# Substitutions in a minibinder against a FAS1-like dehydratase domain

The target was a bacterial FAS1-like dehydratase domain-containing protein.

Target sequence: MDELTFSEEVKGKWGEWIEEDFCSKDVERFLLAIREENIDEYIKNKIIPPTFFTCFRKGRPDHGVKGFRTFLHAEQEYEFFSFPDYGERIRYRTRVADIYEKVSKRTGRKMVFVVFETEYYSVRDGRLLCIAKATLVFM

Starting binder: MFEIKATIKTTPDLLEKFLDLYEKGKKSKKEKAAQILLQALFYLQIQFGGNKPPYFEINDVTITEDRITVEATVK

The predicted pose of the binder on its target:
């Protein structure tokens, strides 16, 4: 039985700030990846799909989980306070907001949960755009 | 099998705007909410989940004026 381990030392520590521009090709690529049927409408009208923020994943700190065989994306939450204009430059940073273990009642195996929290801001005016939380389960 | 959950919480005006983006065809509000969130989870599972595209069985969809939530089982 592999030993699944983690440390609470990672909790709360922000990774580096990331700044990104995006363009219509970035939005188009995301729409293709999610198999959107109305891609031309989004591009023509410069519409940003609300889940496009999923693409901004650079700078995640190391979660430190060891000894796992696999992991799954168990939960995703987005809280929007504002929404960007098309092409607006954003900056964001990520932390491990929480890390904890549970034992599966079904299998008796240990699982480690990591919650990544990302804060997204507009570079133009500094407003908070979104807080996203991604929960990964290691087992 | 694994249960997953996805949520958007926002202002009522933004939520209505998001649901409008998926107006093409005669989809119900619950179908639009599912489309928004499961497509994002599909993208994320491909990025993290390995060799197979995931199959989702929708268990519940909740819509309020400021929130949508989708719960599903990955097979």

All structures and changes in binding described here were computed predictions, not measurements.

## Trial 1: Phe2Ser/Lys5Ile/Ile8Phe/Phe48Arg

Phe2Ser/Lys5Ile/Ile8Phe/Phe48Arg ranked worse than the starting design, which remained the baseline. Phe2, on the binder's first strand, had lain against target Leu72, Ala74, Val137 and Met139, whereas serine reached only Leu72. On the binder's second helix, Arg48 gave up the packing against target Phe71 and found no stable partner. Ile5 kept its backbone hydrogen bonds, and Phe8 added target Pro50. Stripping two hydrophobic contact sites probably outweighed that addition.

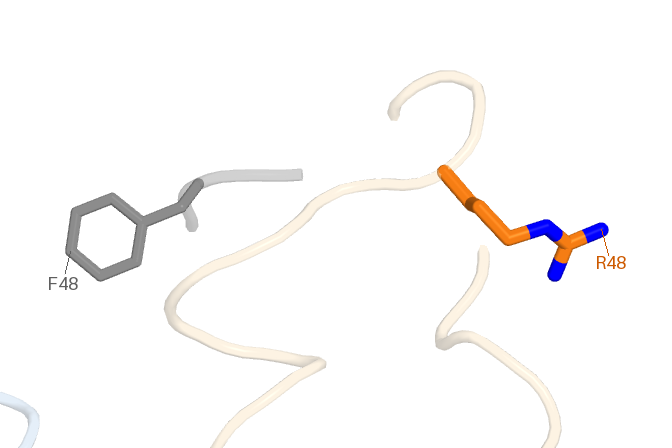
Phe48Arg, with the old binder overlaid on the new pose, the old side chain gray and the new one orange; target residues, otherwise blue, are too distant to be drawn. Only one of the repeated predictions is pictured each time, with dashes for its possible hydrogen bonds; the text follows the consensus of the predictions, so the two can differ.

## Trial 2: Ile4Val/Tyr22Arg

Predicted affinity was higher with Ile4Val/Tyr22Arg, and this design became the baseline. Val4 rested on target Ala74, just as isoleucine had. In a binder loop, Tyr22 had only grazed target Tyr42, and arginine made no lasting contact. These contacts did not explain the gain.

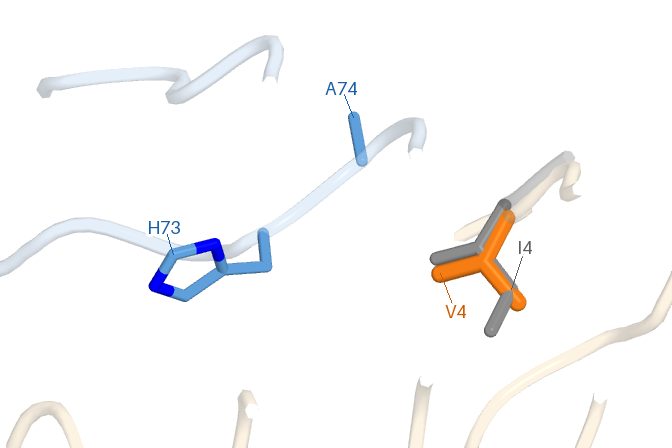
Ile4Val beside target His73 and Ala74.

## Trial 3: Phe2Arg/Ala6Leu/Tyr43Gln/Phe48Tyr

Phe2Arg/Ala6Leu/Tyr43Gln/Phe48Tyr brought a large predicted loss and was discarded. Tyr43, on the binder's second helix, had covered target Phe30, Ala33, Ile34 and Thr54, while glutamine merely brushed Ala33. Tyr48 kept target Phe71 and hydrogen-bonded to target Arg60, but lost the target's Arg57 and His73. Arg2 still met target Leu72.

The larger Leu6 reached target Thr51, Gln76 and Tyr78, yet nearby binder Val4 lost its contact. Both crowding along the strand and uncompensated loss of helix packing may have contributed.

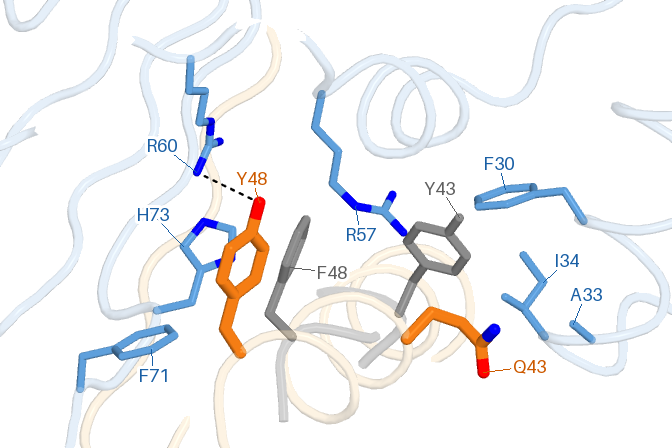
Phe48Tyr and Tyr43Gln with target Phe30, Ala33, Ile34, Arg57, Arg60, Phe71 and His73.

## Trial 4: Leu21Asp/Gln39Gly/Leu44Ser/Phe48Met

Leu21Asp/Gln39Gly/Leu44Ser/Phe48Met ranked better, and all four substitutions were carried forward. Binder Leu44 had packed against target Thr54, His73 and Gln76; serine touched only His73 but formed a hydrogen bond with it. Met48 kept target Phe71 and His73 and traded target Arg57 for Leu136, perhaps because a flexible hydrophobic chain fitted this patch better than a rigid ring.

In the binder loop, Asp21 exchanged packing on target Ile47 for a hydrogen bond to target Asn38, while Gly39 on the helix gave up most of its contact with target Ile34. No single substitution could be credited.

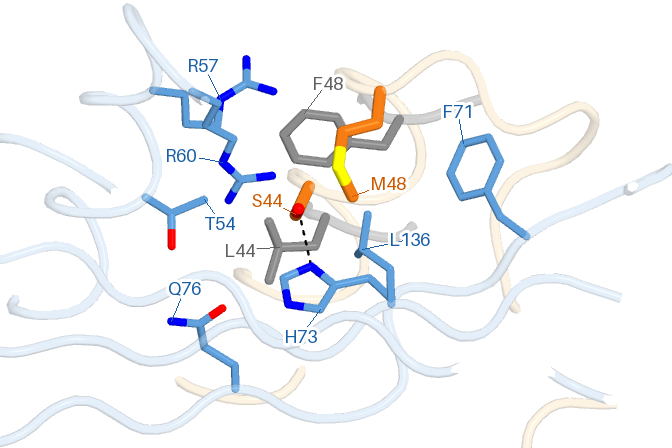
Phe48Met and Leu44Ser among target Thr54, Arg57, Phe71, His73, Gln76 and Leu136.

## Trial 5: Phe18Met/Ala40Gly

Phe18Met/Ala40Gly lowered predicted affinity, so the baseline stood. Phe18, on the binder's first helix, had contacted target Pro50, Phe80 and Phe83, and methionine retained only Pro50. Gly40 lacked the methyl group that had sat against target Thr51. Glycine also tends to destabilize helices, so either substitution could have been costly.

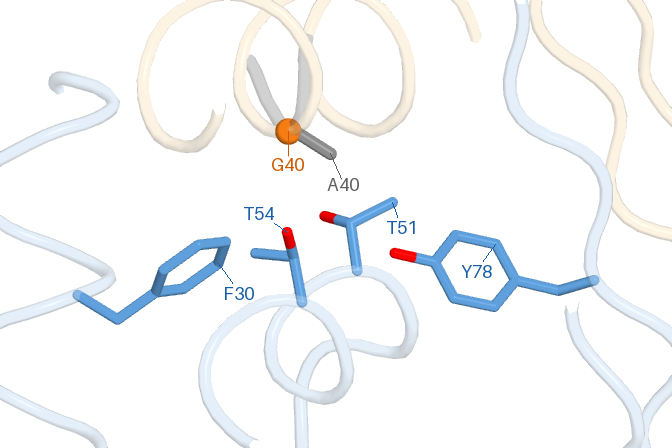
Ala40Gly facing target Phe30, Thr51, Thr54 and Tyr78.

## Trial 6: Ala6Ser/Lys24Arg/Ile36Leu/Tyr43Asp

Ala6Ser/Lys24Arg/Ile36Leu/Tyr43Asp gave a predicted gain and became the baseline. Asp43 surrendered most of tyrosine's packing but kept target Ala33 and formed a salt bridge with target Arg29. The neutral glutamine of trial 3 had gained no such partner, which suggested that charge pairing could compensate for the missing ring.

The other substitutions may have helped too. Ser6 added a hydrogen bond to the backbone of target Gln76, and Leu36 added packing against target Pro50 while keeping its backbone bond to target Thr51. Arg24 only skimmed target Asn38, but neighboring binder Glu23 now bonded to that residue through its backbone and lay against target Tyr42 and Ile47.

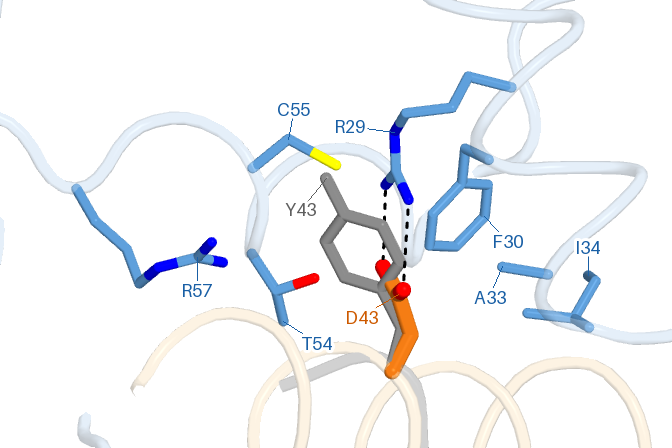
Tyr43Asp with target Arg29, Phe30, Ala33, Thr54 and Cys55.

## Trial 7: Thr10Ala/Glu23His/Gly39Arg/Gln45Val

Predicted affinity was far lower with Thr10Ala/Glu23His/Gly39Arg/Gln45Val, and none of these was kept. Arg39 packed against target Ile34 and Arg35, bringing two positive charges together. Binder Gln45 had hydrogen-bonded to the backbone of target Phe71 and His73, which a valine side chain cannot do; Val45 simply leaned on His73. Ala10 and His23 reproduced the old contacts, leaving repulsion and lost hydrogen bonds as the likelier causes.

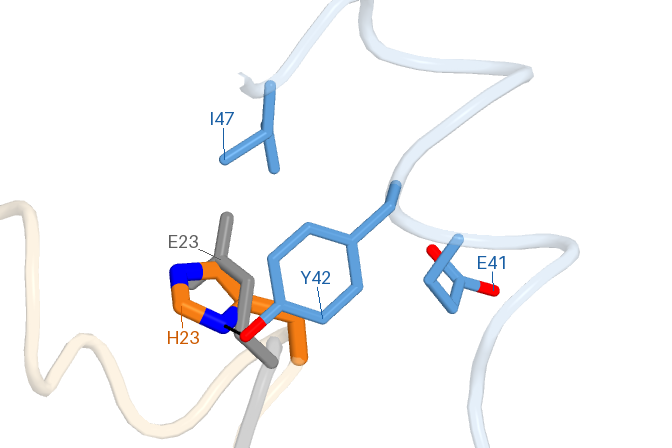
Glu23His next to target Glu41, Tyr42 and Ile47.

## Trial 8: Phe18His/Arg24Met

Phe18His/Arg24Met ranked worse and was set aside. The smaller, more polar ring of His18 held target Pro50 and Phe83 but lost Phe80. Met24 took over contacts with target Asn38 and Tyr42 from binder Glu23, which also let go of target Ile47. The loop thus mostly swapped contacts, probably offering little to offset the loss at binder position 18.

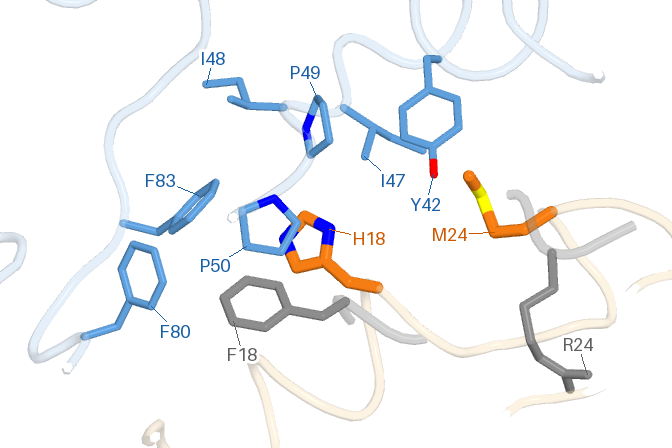
Phe18His and Arg24Met with target Tyr42, Ile47, Pro50, Phe80 and Phe83.

## Trial 9: Phe2Ile/Ser6Ala/Glu23Leu/Pro53Phe

Phe2Ile/Ser6Ala/Glu23Leu/Pro53Phe left predicted affinity about the same, and the baseline was retained. Ile2 kept target Leu72 and Met139 but not Met111, and Ala6 lost the hydrogen bond to target Gln76. In return, Leu23 added target Glu41, and Phe53, in another binder loop, settled on target Leu72. Small gains and losses may have cancelled.

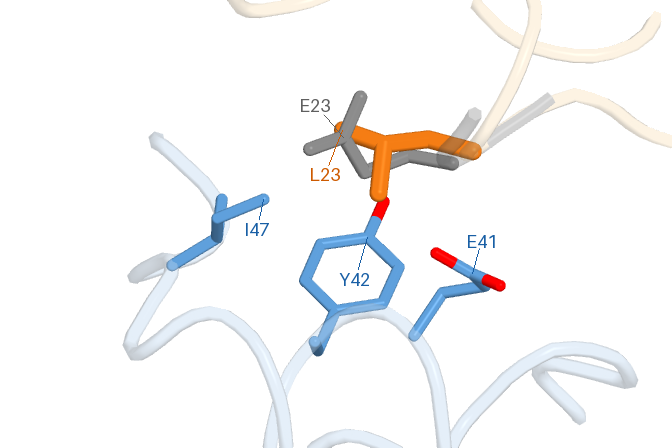
Glu23Leu beside target Glu41, Tyr42 and Ile47.

## Trial 10: Arg24Lys/Gln47Phe

Arg24Lys/Gln47Phe produced a predicted loss and was dropped. Phe47 lay against target Arg57, as glutamine had. Lys24 had no stable contact, and binder Glu23 lost its hold on target Asn38 and Tyr42 while approaching the like-charged target Glu37. Arg24 may therefore have helped position the binder loop despite hardly touching the target, although its effect was not isolated.

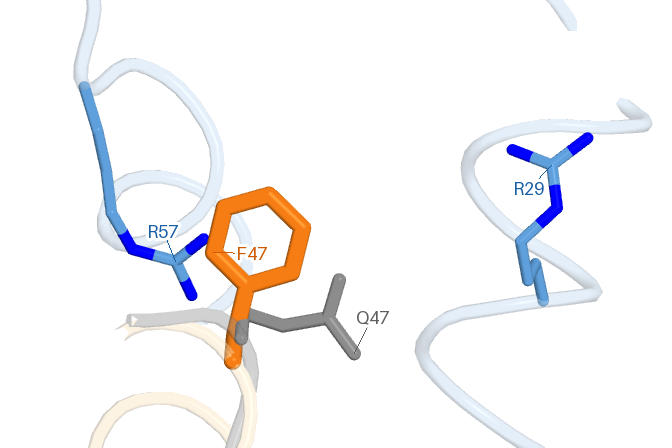
Gln47Phe near target Arg29 and Arg57.

## Trial 11: Met1Glu/Thr11Met/Phe18Ile/Glu23Leu

Met1Glu/Thr11Met/Phe18Ile/Glu23Leu ranked about level with the baseline and was not adopted. Ile18 kept only target Pro50, like methionine in trial 5. Here, however, Met11 reached from a binder loop onto target Phe80, Ser82 and Phe83, plausibly covering the hydrophobic surface that the ring had vacated. Leu23 again added target Glu41, and Glu1, like methionine, scarcely met target Arg106.

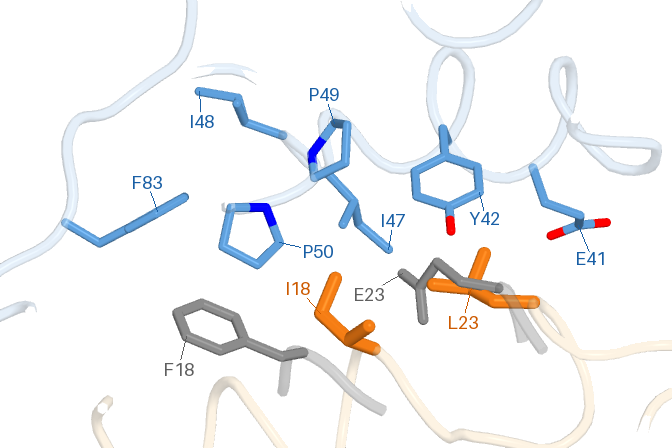
Glu23Leu and Phe18Ile with target Glu41, Tyr42, Ile47, Pro50 and Phe83.

## Trial 12: Lys5Asp/Arg22Lys

Predicted affinity hardly moved with Lys5Asp/Arg22Lys, so the baseline stayed. Asp5 sat near the like-charged target Glu75 but preserved the backbone hydrogen bonds with target Ala74 and Gln76. Strand pairing uses main-chain atoms, which probably explained why a charge reversal was tolerated. Binder residue 22 remained at the fringe of the interface.

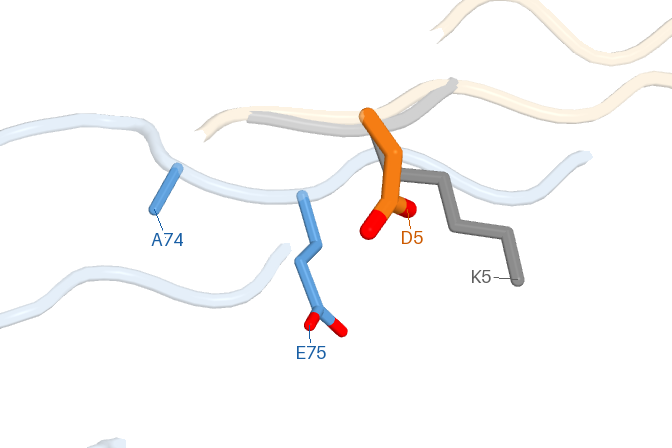
Lys5Asp alongside target Ala74 and Glu75.

## Trial 13: Phe18Gln/Ala40Glu

Phe18Gln/Ala40Glu ranked far worse and was rejected. Gln18 gained a hydrogen bond to the backbone of target Ile48 but abandoned target Phe80 and Phe83. Where Ala40 had fitted against target Phe30 and Thr51, glutamate extended farther and hydrogen-bonded to target Thr54 and Tyr78. Burying a carboxylate without a positive partner is expensive, and the new bonds probably could not repay both that cost and the lost aromatic packing.

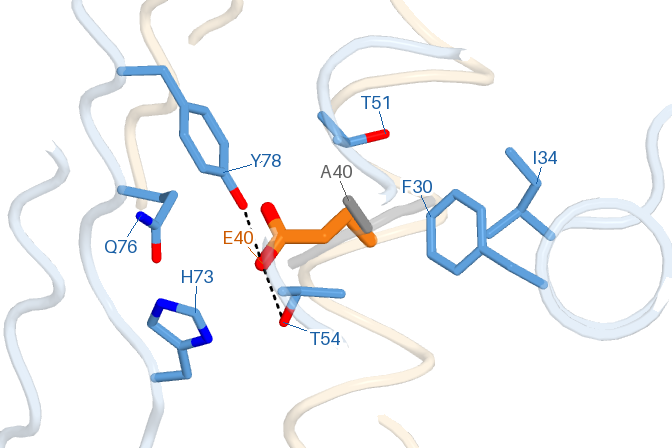
Ala40Glu among target Phe30, Thr51, Thr54 and Tyr78.

## Trial 14: Lys5Glu/Lys52Leu

Lys5Glu/Lys52Leu gave neither a clear predicted gain nor a loss and was not kept. Like aspartate before it, Glu5 maintained the strand pairing despite the nearby charge of target Glu75. Binder loop position 52 had no stable target contact with either side chain.

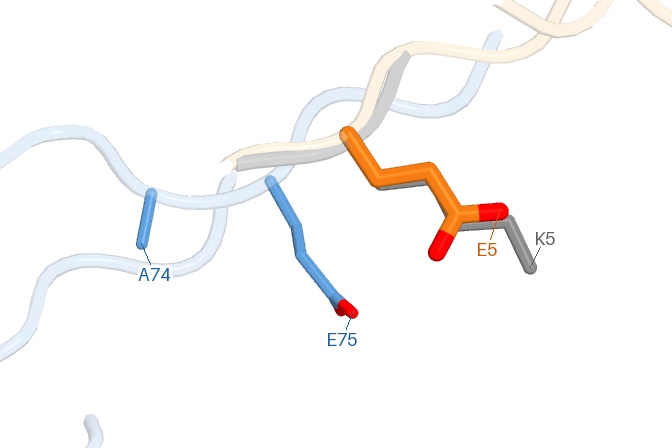
Lys5Glu alongside target Ala74 and Glu75.

## Trial 15: Ile8Thr/Phe18Tyr

Predicted affinity fell with Ile8Thr/Phe18Tyr, leaving the baseline in place. Thr8 kept target Tyr78 and Phe80 but lost Pro50, while Tyr18 kept target Pro50 and Phe83 but lost Phe80. Both substitutions brought a hydroxyl to the same hydrophobic cluster, which likely suited it poorly.

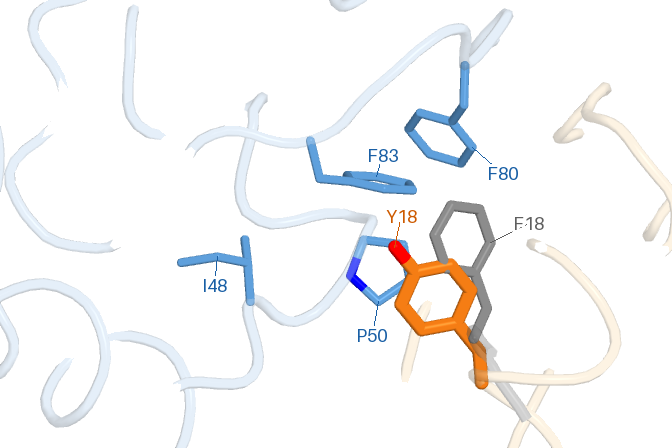
Phe18Tyr with target Ile48, Pro50, Phe80 and Phe83.

## Trial 16: Glu23Phe/Leu41Met

Glu23Phe/Leu41Met ranked about the same as the baseline and did not replace it. Phe23 preserved the backbone bond to target Asn38 and added target Glu41. Met41, on the binder's second helix, spread from target His73 across Ala74, Glu75 and Gln76. The added surface was largely polar and may have offered little reward for hydrophobic packing.

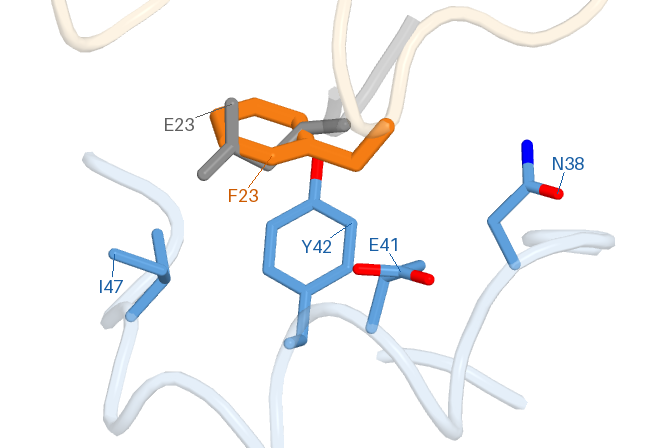
Glu23Phe beside target Asn38, Glu41, Tyr42 and Ile47.

## Trial 17: Lys5Asn/Glu23Asp/Ser44Val/Gln45Tyr

Lys5Asn/Glu23Asp/Ser44Val/Gln45Tyr resulted in a predicted loss and was discarded. Asn5 and Asp23 kept their backbone bonds. Val44 packed against target Thr54 and His73 without serine's hydrogen bond, and Tyr45 covered target Phe71, Leu72 and His73 without glutamine's bonds to the target backbone. As in trial 7, packing seemed a poor replacement for these polar contacts.

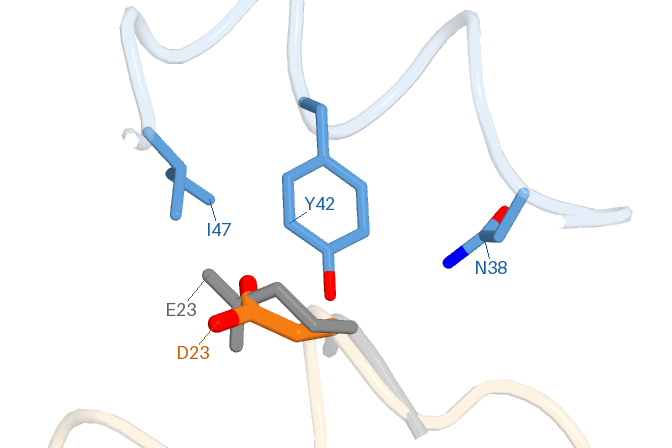
Glu23Asp next to target Asn38, Tyr42 and Ile47.

## The final design

The best design came from trial 6 and ranked far better than the start, with a confidently predicted interface. It carried Ile4Val/Ala6Ser/Leu21Asp/Tyr22Arg/Lys24Arg/Ile36Leu/Gln39Gly/Tyr43Asp/Leu44Ser/Phe48Met.

Final binder: MFEVKSTIKTTPDLLEKFLDDRERGKKSKKEKAAQLLLGALFDSQIQMGGNKPPYFEINDVTITEDRITVEATVK

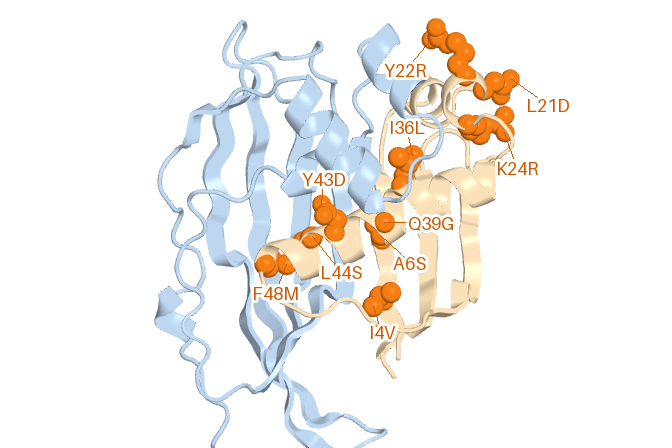
The final complex, with the target pale blue, the binder pale orange and side chains that differ from the start as orange spheres.

## What this target wants from a binder

Because substitutions always came in groups, preferences at single positions are inferences. The predictions favored a binder strand whose residues 5, 7 and 9 paired with the backbone of target Ala74 to Phe80. Around it they favored hydrophobic side chains: phenylalanine or isoleucine at binder position 2 against target Leu72 and Met139, and binder Ile8, Leu14 and Phe18 over the target's Pro50, Phe80 and Phe83 patch. Every design lacking Phe18 ranked worse, except the one in which binder Met11 covered that patch.

On the binder's second helix, the predictions favored Leu36 against target Pro50, a small alanine at 40, and flexible Met48 against target Phe71 and Leu136. Polar residues did well where they had specific partners: Asp43 with target Arg29, Ser44 with target His73, and Gln45 and the strand's Ser6 with the target backbone. Binder positions 5 and 23, which bonded through their own backbones, tolerated varied side chains, while Arg24 may have supported the loop.

The predictions disfavored designs with polar residues at binder positions 2, 8 or 18, glycine or glutamate at 40, arginine at 39 beside target Arg35, arginine or tyrosine at 48, or no glutamine at 45.